# Designing a minibinder for a CYTH domain-containing protein

The target is a CYTH domain-containing protein from unclassified Candidatus Peregrinibacteria.

Target sequence: MQEIELKFLEINKEALVKKLTVKKAKKTFEGLMKVAYFDQADGRIKKADELFRLRDIGNGQVEITYKANPRIKDGCKVYDESEVLSENFELLCQILIKAGLKRTIYYEKKRLQYEYDGVKFEIDEHPRIPVFVELEIKNSQKLDQIIKEFDLGEYETSNLSIAKLVATKYKKVKLNGLKFNKKIAKTNFIQ

Starting binder: MSLFDRMFFAEQLRYLVAKARVGWFDDKLAENGKLSEEFQAKYERAKRELAETIRELKEEVKAR

Predicted complex (target, then binder):
Amino acid sequence: MQEIELKFLEINKEALVKKLTVKKAKKTFEGLMKVAYFDQADGRIKKADELFRLRDIGNGQVEITYKANPRIKDGCKVYDESEVLSENFELLCQILIKAGLKRTIYYEKKRLQYEYDGVKFEIDEHPRIPVFVELEIKNSQKLDQIIKEFDLGEYETSNLSIAKLVATKYKKVKLNGLKFNKKIAKTNFIQ
Amino acid sequence: MSLFDRMFFAEQLRYLVAKARVGWFDDKLAENGKLSEEFQAKYERAKRELAETIRELKEEVKAR
Repeated sequence: MQEIELKFLEINKEALVKKLTVKKAKKTFEGLMKVAYFDQADGRIKKADELFRLRDIGNGQVEITYKANPRIKDGCKVYDESEVLSENFELLCQILIKAGLKRTIYYEKKRLQYEYDGVKFEIDEHPRIPVFVELEIKNSQKLDQIIKEFDLGEYETSNLSIAKLVATKYKKVKLNGLKFNKKIAKTNFIQ
Repeated sequence: MSLFDRMFFAEQLRYLVAKARVGWFDDKLAENGKLSEEFQAKYERAKRELAETIRELKEEVKAR
């Protein structure tokens, strides 16, 4: 079974969250996520179009993921995926670096996640990038209804990865190094 | 068998999203009688994207 992630770009986060709340959607996650990619010094993982990723998923757990053997199946890129859960993002990064790998990309994002009528809404906020929502689409029959119910039709869409989206639409921003400013958190973001 | 039925799911989704976005603007125009200058520009862009999506998907299916 195939799931497609579809991004609606540059949304009004407050308005979307209000609609989700009014419709009694279930909040299923809220947290800061840290994402790091690793490669050997010669860049062989990227050259093979493979991925080695650590992702702090904001609940005390860290995903360690390797995506290998990329190929096209039914018009979509697919991988052989290996993933385990661990703890302590910072120590894991240090371990990989001491083992000889380089951290090639590091960025942070805030994710707010809801589920409504079997559809997962992932509202992602990266520093310096307008907020977008990703929908996981398994069944195209609900798509038109969801776009109408949540007023998503005004927003441009994308099926690109965040790395590709930044490189093509937000060219003045580099994904590597996008971190939230720790001193800014208190009062001004309520407005 | 229709062109749509010959598409992969990802291709069908691209088409249906583009169509749904144009339909959203159609509904807003019908509801309000007019669109703001900003929304009119977005509507014209959505229509162009639908047309381009249809053209691209026809070429992809034909190439198979």

Every structure and binding outcome here is computed, with no measurement behind it.

## 1. F8→K, W24→R and K42→N

Problem: In the model, do the binder swaps F8→K, W24→R and K42→N tighten or loosen the complex?

Solution: They loosen it greatly, so the starting binder remains our template. There, loop residue F8 rests on target D74 and G75. W24, in the first helix, covers target I147, D151, G153 and E154 and hydrogen-bonds to D151. K42, in the second helix, forms a salt bridge with target E154. The variant cannot be placed reliably, and no single swap can be blamed.

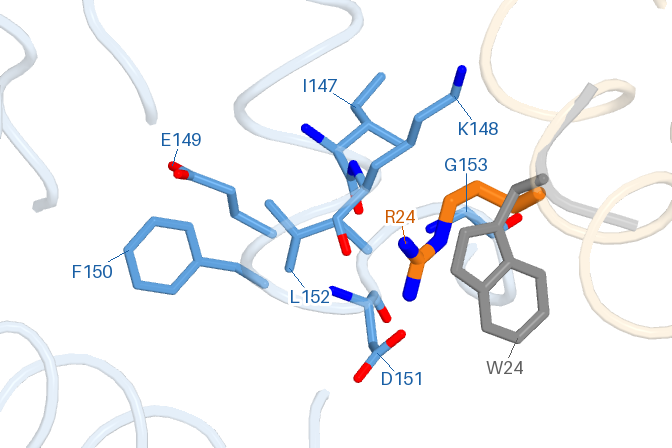
W24→R laid onto the template's pose, with the old side chain gray, the new one orange and target residues, including I147, D151 and G153, blue. Only one of the repeated predictions is pictured each time, with dashes for its possible hydrogen bonds; the description keeps to bonds found in a majority of the models.

## 2. R21→L

Problem: Would replacing the template with the R21→L variant improve predicted binding?

Solution: No, it is a setback. The binder's first-helix R21 hydrogen-bonds to the backbone of target G153 and Y155. Leucine's side chain cannot make such bonds, a plausible cause, though the variant's pose is uncertain.

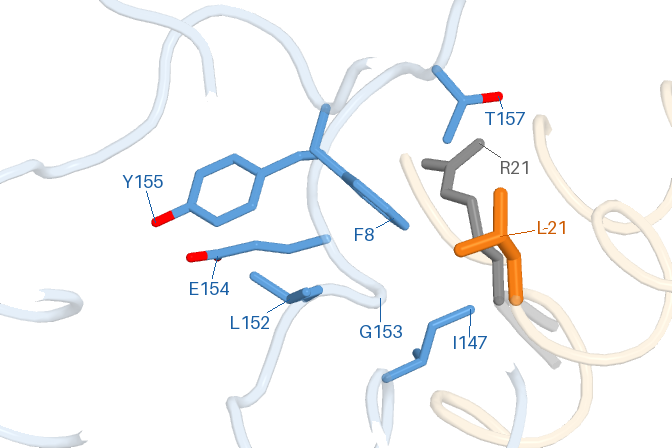
R21→L beside target G153, Y155 and T157.

## 3. A20→M, F25→Y and F39→W

Problem: Is predicted binding gained or reduced with A20→M, F25→Y and F39→W?

Solution: Sharply reduced. Binder A20 lies against target D144, while F25 and F39, one from each binder helix, meet target E154. All three swaps add bulk and might crowd the interface, but there is no dependable pose to check.

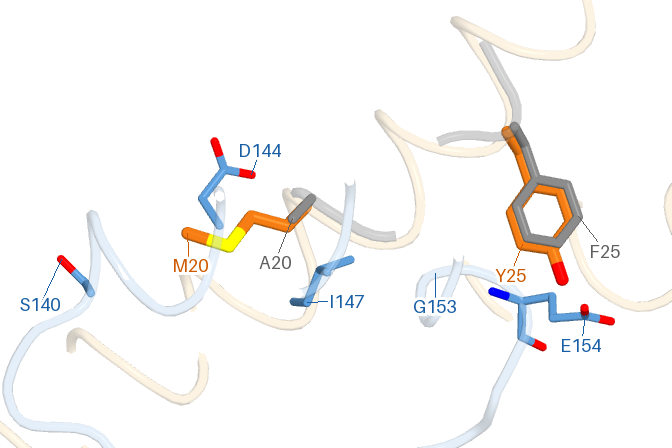
A20→M and F25→Y near target D144 and E154.

## 4. K42→H

Problem: With K42→H, does the modelled binder become less sticky toward the target?

Solution: Yes, far less sticky, and its placement becomes unclear. Histidine is shorter than lysine and mostly uncharged, so it probably cannot maintain the salt bridge to target E154.

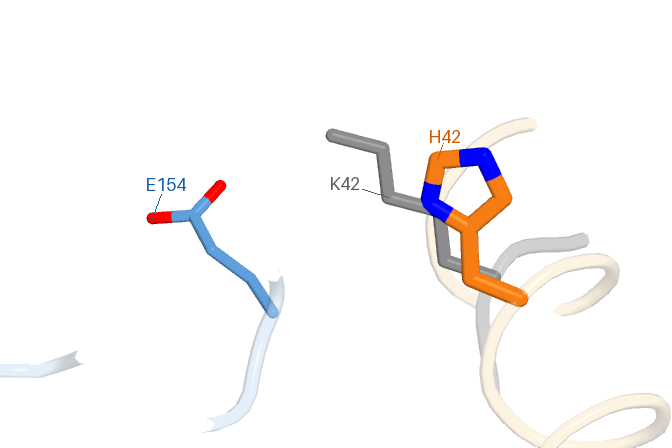
K42→H beside target E154.

## 5. R21→K

Problem: Does R21→K tighten or loosen the computed complex?

Solution: It tightens it greatly, and this variant becomes the template. Lysine keeps the hydrogen bond to the target's Y155 backbone and still touches G153, though without bonding to it. The pose shifts: binder W24 gains contact with target K148, and binder K42 bonds to the target's E154 backbone. Meanwhile, binder F8 eases away from target D74 and G75, and binder V17 from target L143. The shorter positive side chain may let the helices settle more favorably.

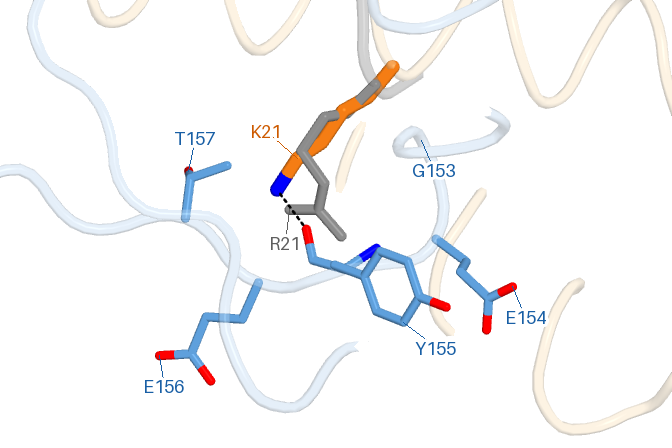
R21→K beside target G153, E154 and Y155.

## 6. R6→Q, F9→G and L13→Q

Problem: Would adopting R6→Q, F9→G and L13→Q improve the template's predicted binding?

Solution: Yes, an improvement, and all three carry forward. In the binder's loop, Q6 gives up arginine's contact with target G75. In its first helix, F9 lay against target M1 and Q2, whereas G9 only grazes target D74 and C76. Binder Q13 preserves leucine's contact with target I4 and adds a hydrogen bond to the E5 backbone. That bond may outweigh the lost packing, but no swap is tested alone.

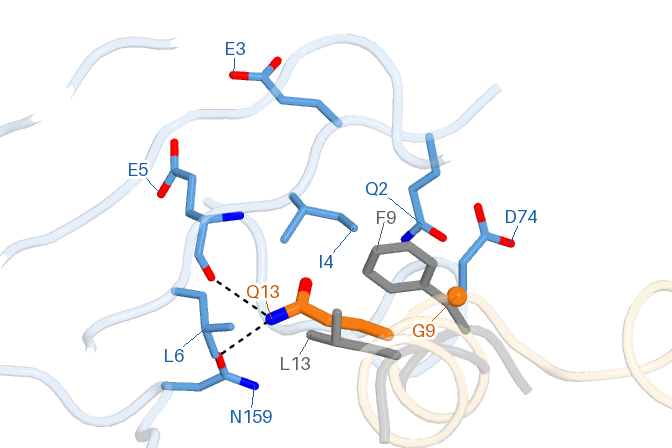
L13→Q and F9→G near target Q2, I4, E5 and D74.

## 7. F8→Q, F25→W and K42→S

Problem: Is modelled binding gained or reduced with F8→Q, F25→W and K42→S?

Solution: Greatly reduced. Binder Q8 sits more fully against target D74 than phenylalanine did. However, binder W25 only brushes target G153 and E154, where F25 rested on G153. Binder S42 loses the bond to target E154's backbone, and binder F39 loses its contact with E154 too. A weaker hold around this glutamate is a likely cause.

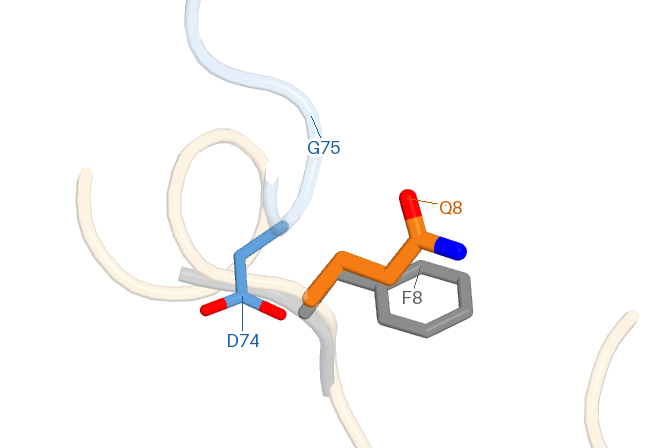
F8→Q beside target D74 and G75.

## 8. A10→S

Problem: With A10→S, is the binder predicted to become less sticky?

Solution: No, about equally sticky, so the template keeps alanine. The binder's first-helix A10 skims target D74, G75 and C76; after a shift in pose, serine skims target Q2 instead. The added hydroxyl appears to find no useful partner.

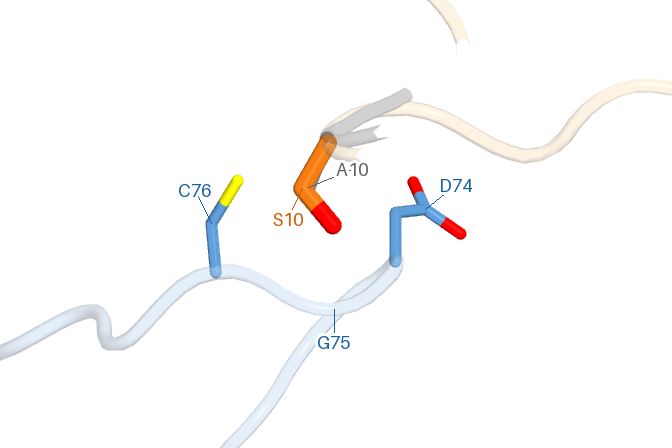
A10→S near target D74, G75 and C76.

## 9. K42→Y

Problem: In the model, does K42→Y tighten or loosen the complex?

Solution: It loosens it markedly. Lysine hydrogen-bonds to the backbone of target E154, a residue that tyrosine hardly reaches. As with histidine, a ring seems a poor substitute for a flexible chain with a positive tip.

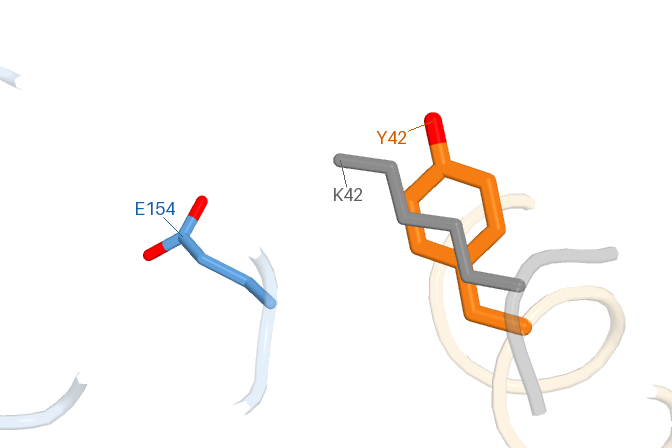
K42→Y beside target E154.

## 10. F8→N

Problem: Would trading the template for the F8→N variant improve expected binding?

Solution: Yes, and it becomes the new template. Asparagine nestles against target D74, which phenylalanine only grazed. The backbone of binder G9 gains a hydrogen bond to D74 as well. Farther away, target E154 gains packing from binder F25 and a salt bridge from binder K42, although binder A20 leaves target D144. A small polar residue may help the loop and the start of the helix fit more closely.

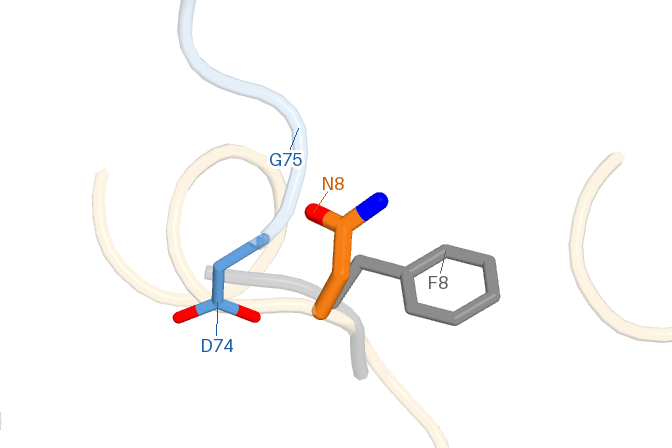
F8→N beside target D74 and G75.

## 11. A20→F

Problem: Is computed binding gained or reduced with A20→F?

Solution: Neither; it is about unchanged, and the template stays. Alanine touches target L143, and phenylalanine also reaches S140 and D144, but binder G9 loses its backbone hydrogen bond to target Q2. The gain and loss may cancel.

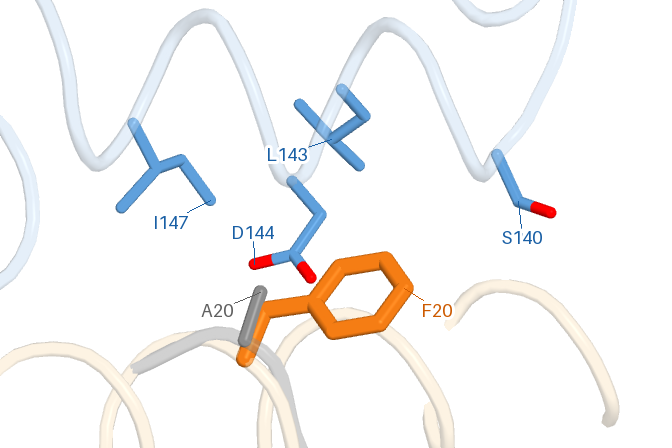
A20→F among target S140, L143 and D144.

## 12. K21→M

Problem: With K21→M, does the modelled binder become less sticky?

Solution: Yes, less sticky. Methionine lies against the target's F8, G153 and T157 but gives up the bond to its Y155 backbone, and binder F25 loses contact with target E154. As with leucine here, a nonpolar side chain seems unable to replace a charged hydrogen-bond donor.

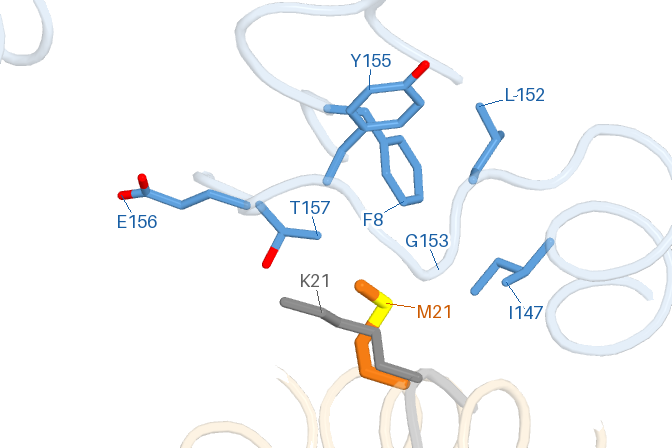
K21→M among target F8, G153, Y155 and T157.

## 13. A10→V, L16→P and K21→E

Problem: Do A10→V, L16→P and K21→E tighten or loosen the predicted complex?

Solution: They loosen it severely, leaving no trustworthy pose. Each swap is suspect. Valine could crowd the spot where binder A10 touches target G75 and bonds backbone to backbone with D74. Binder L16 only brushes target I4, S140 and L143, but proline could disrupt the first helix. Glutamate reverses lysine's charge and cannot donate its bond to target Y155.

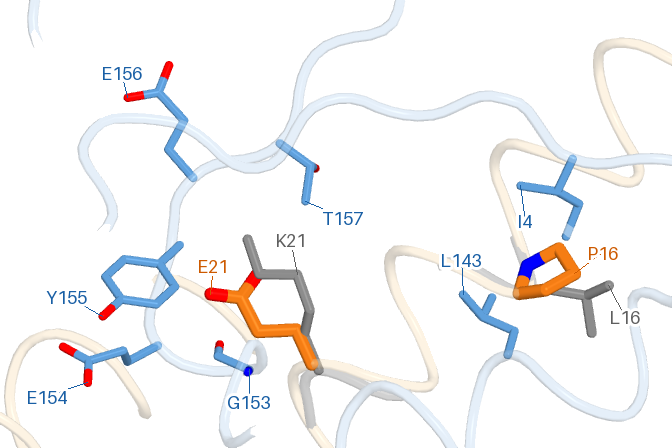
K21→E and L16→P laid onto the template's pose, near target I4, L143 and Y155.

## 14. A10→G, F25→H and K28→R

Problem: Would taking on A10→G, F25→H and K28→R improve the template's predicted binding?

Solution: No, a setback. Binder G10 keeps the backbone bond with target D74 but no longer rests on G75. Binder H25 scarcely meets target G153 and E154, where F25 pressed against E154. Binder R28, in the first helix, preserves the salt bridge to target D151. Thinner packing may be responsible, though the swaps' effects cannot be separated.

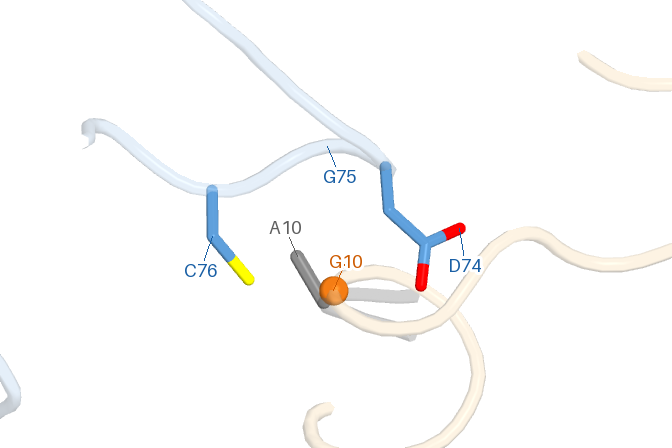
A10→G near target D74, G75 and C76.

## 15. L16→M

Problem: Is predicted binding gained or reduced with L16→M?

Solution: Neither; it stays about level, and the template keeps leucine. Methionine exchanges glancing contacts with target I4, S140 and L143 for a firmer one with S140, apparently to little effect.

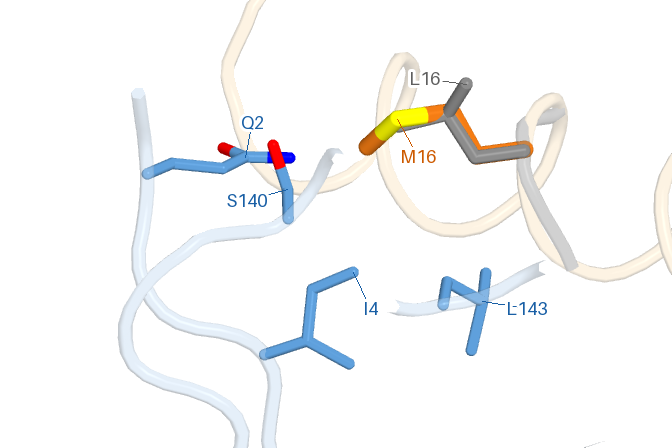
L16→M near target I4, S140 and L143.

## What this target wants

The best design is variant 10, carrying R6→Q, F8→N, F9→G, L13→Q and R21→K. Its predicted binding is far better than the starting binder's.

Final binder: MSLFDQMNGAEQQRYLVAKAKVGWFDDKLAENGKLSEEFQAKYERAKRELAETIRELKEEVKAR

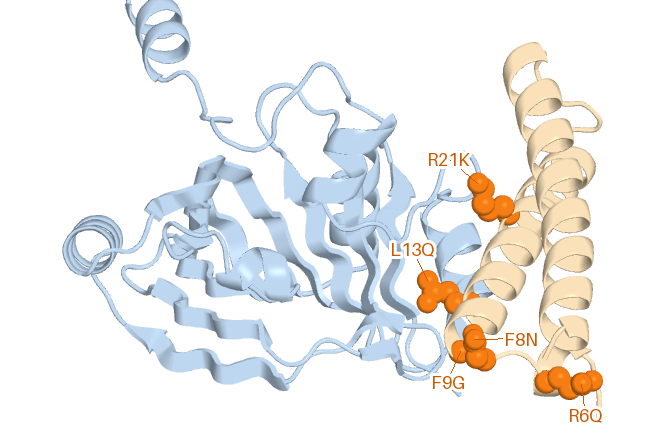
The whole final complex, with the target pale blue, the binder pale orange and side chains that differ from the start as orange spheres.

The predictions most clearly favor lysines at binder positions 21 and 42, one donating a hydrogen bond to the target's Y155 backbone and the other pairing with its E154.

The favored design also keeps aromatic side chains nearby: W24 spans the target surface from I147 to E154, while F25 and F39 lean on target E154. Binder D27 and K28 pair with the opposite charges of target K148 and D151, and binder V17 rests on target L6 and T157. None of these binder positions is tested alone, so their individual worth is less certain.

Near the binder's N-terminus, the models favor a small polar N8 against target D74, compact G9 and A10 whose backbones bond to that same aspartate, and a Q13 that touches target I4 while bonding to the E5 backbone. G9 and Q13 are supported only as part of a group of swaps.

The predictions argue against nonpolar residues at binder position 21, rings at 42, and combinations that weaken contact with target E154. Extra packing at binder positions 16 or 20 brings no clear predicted gain.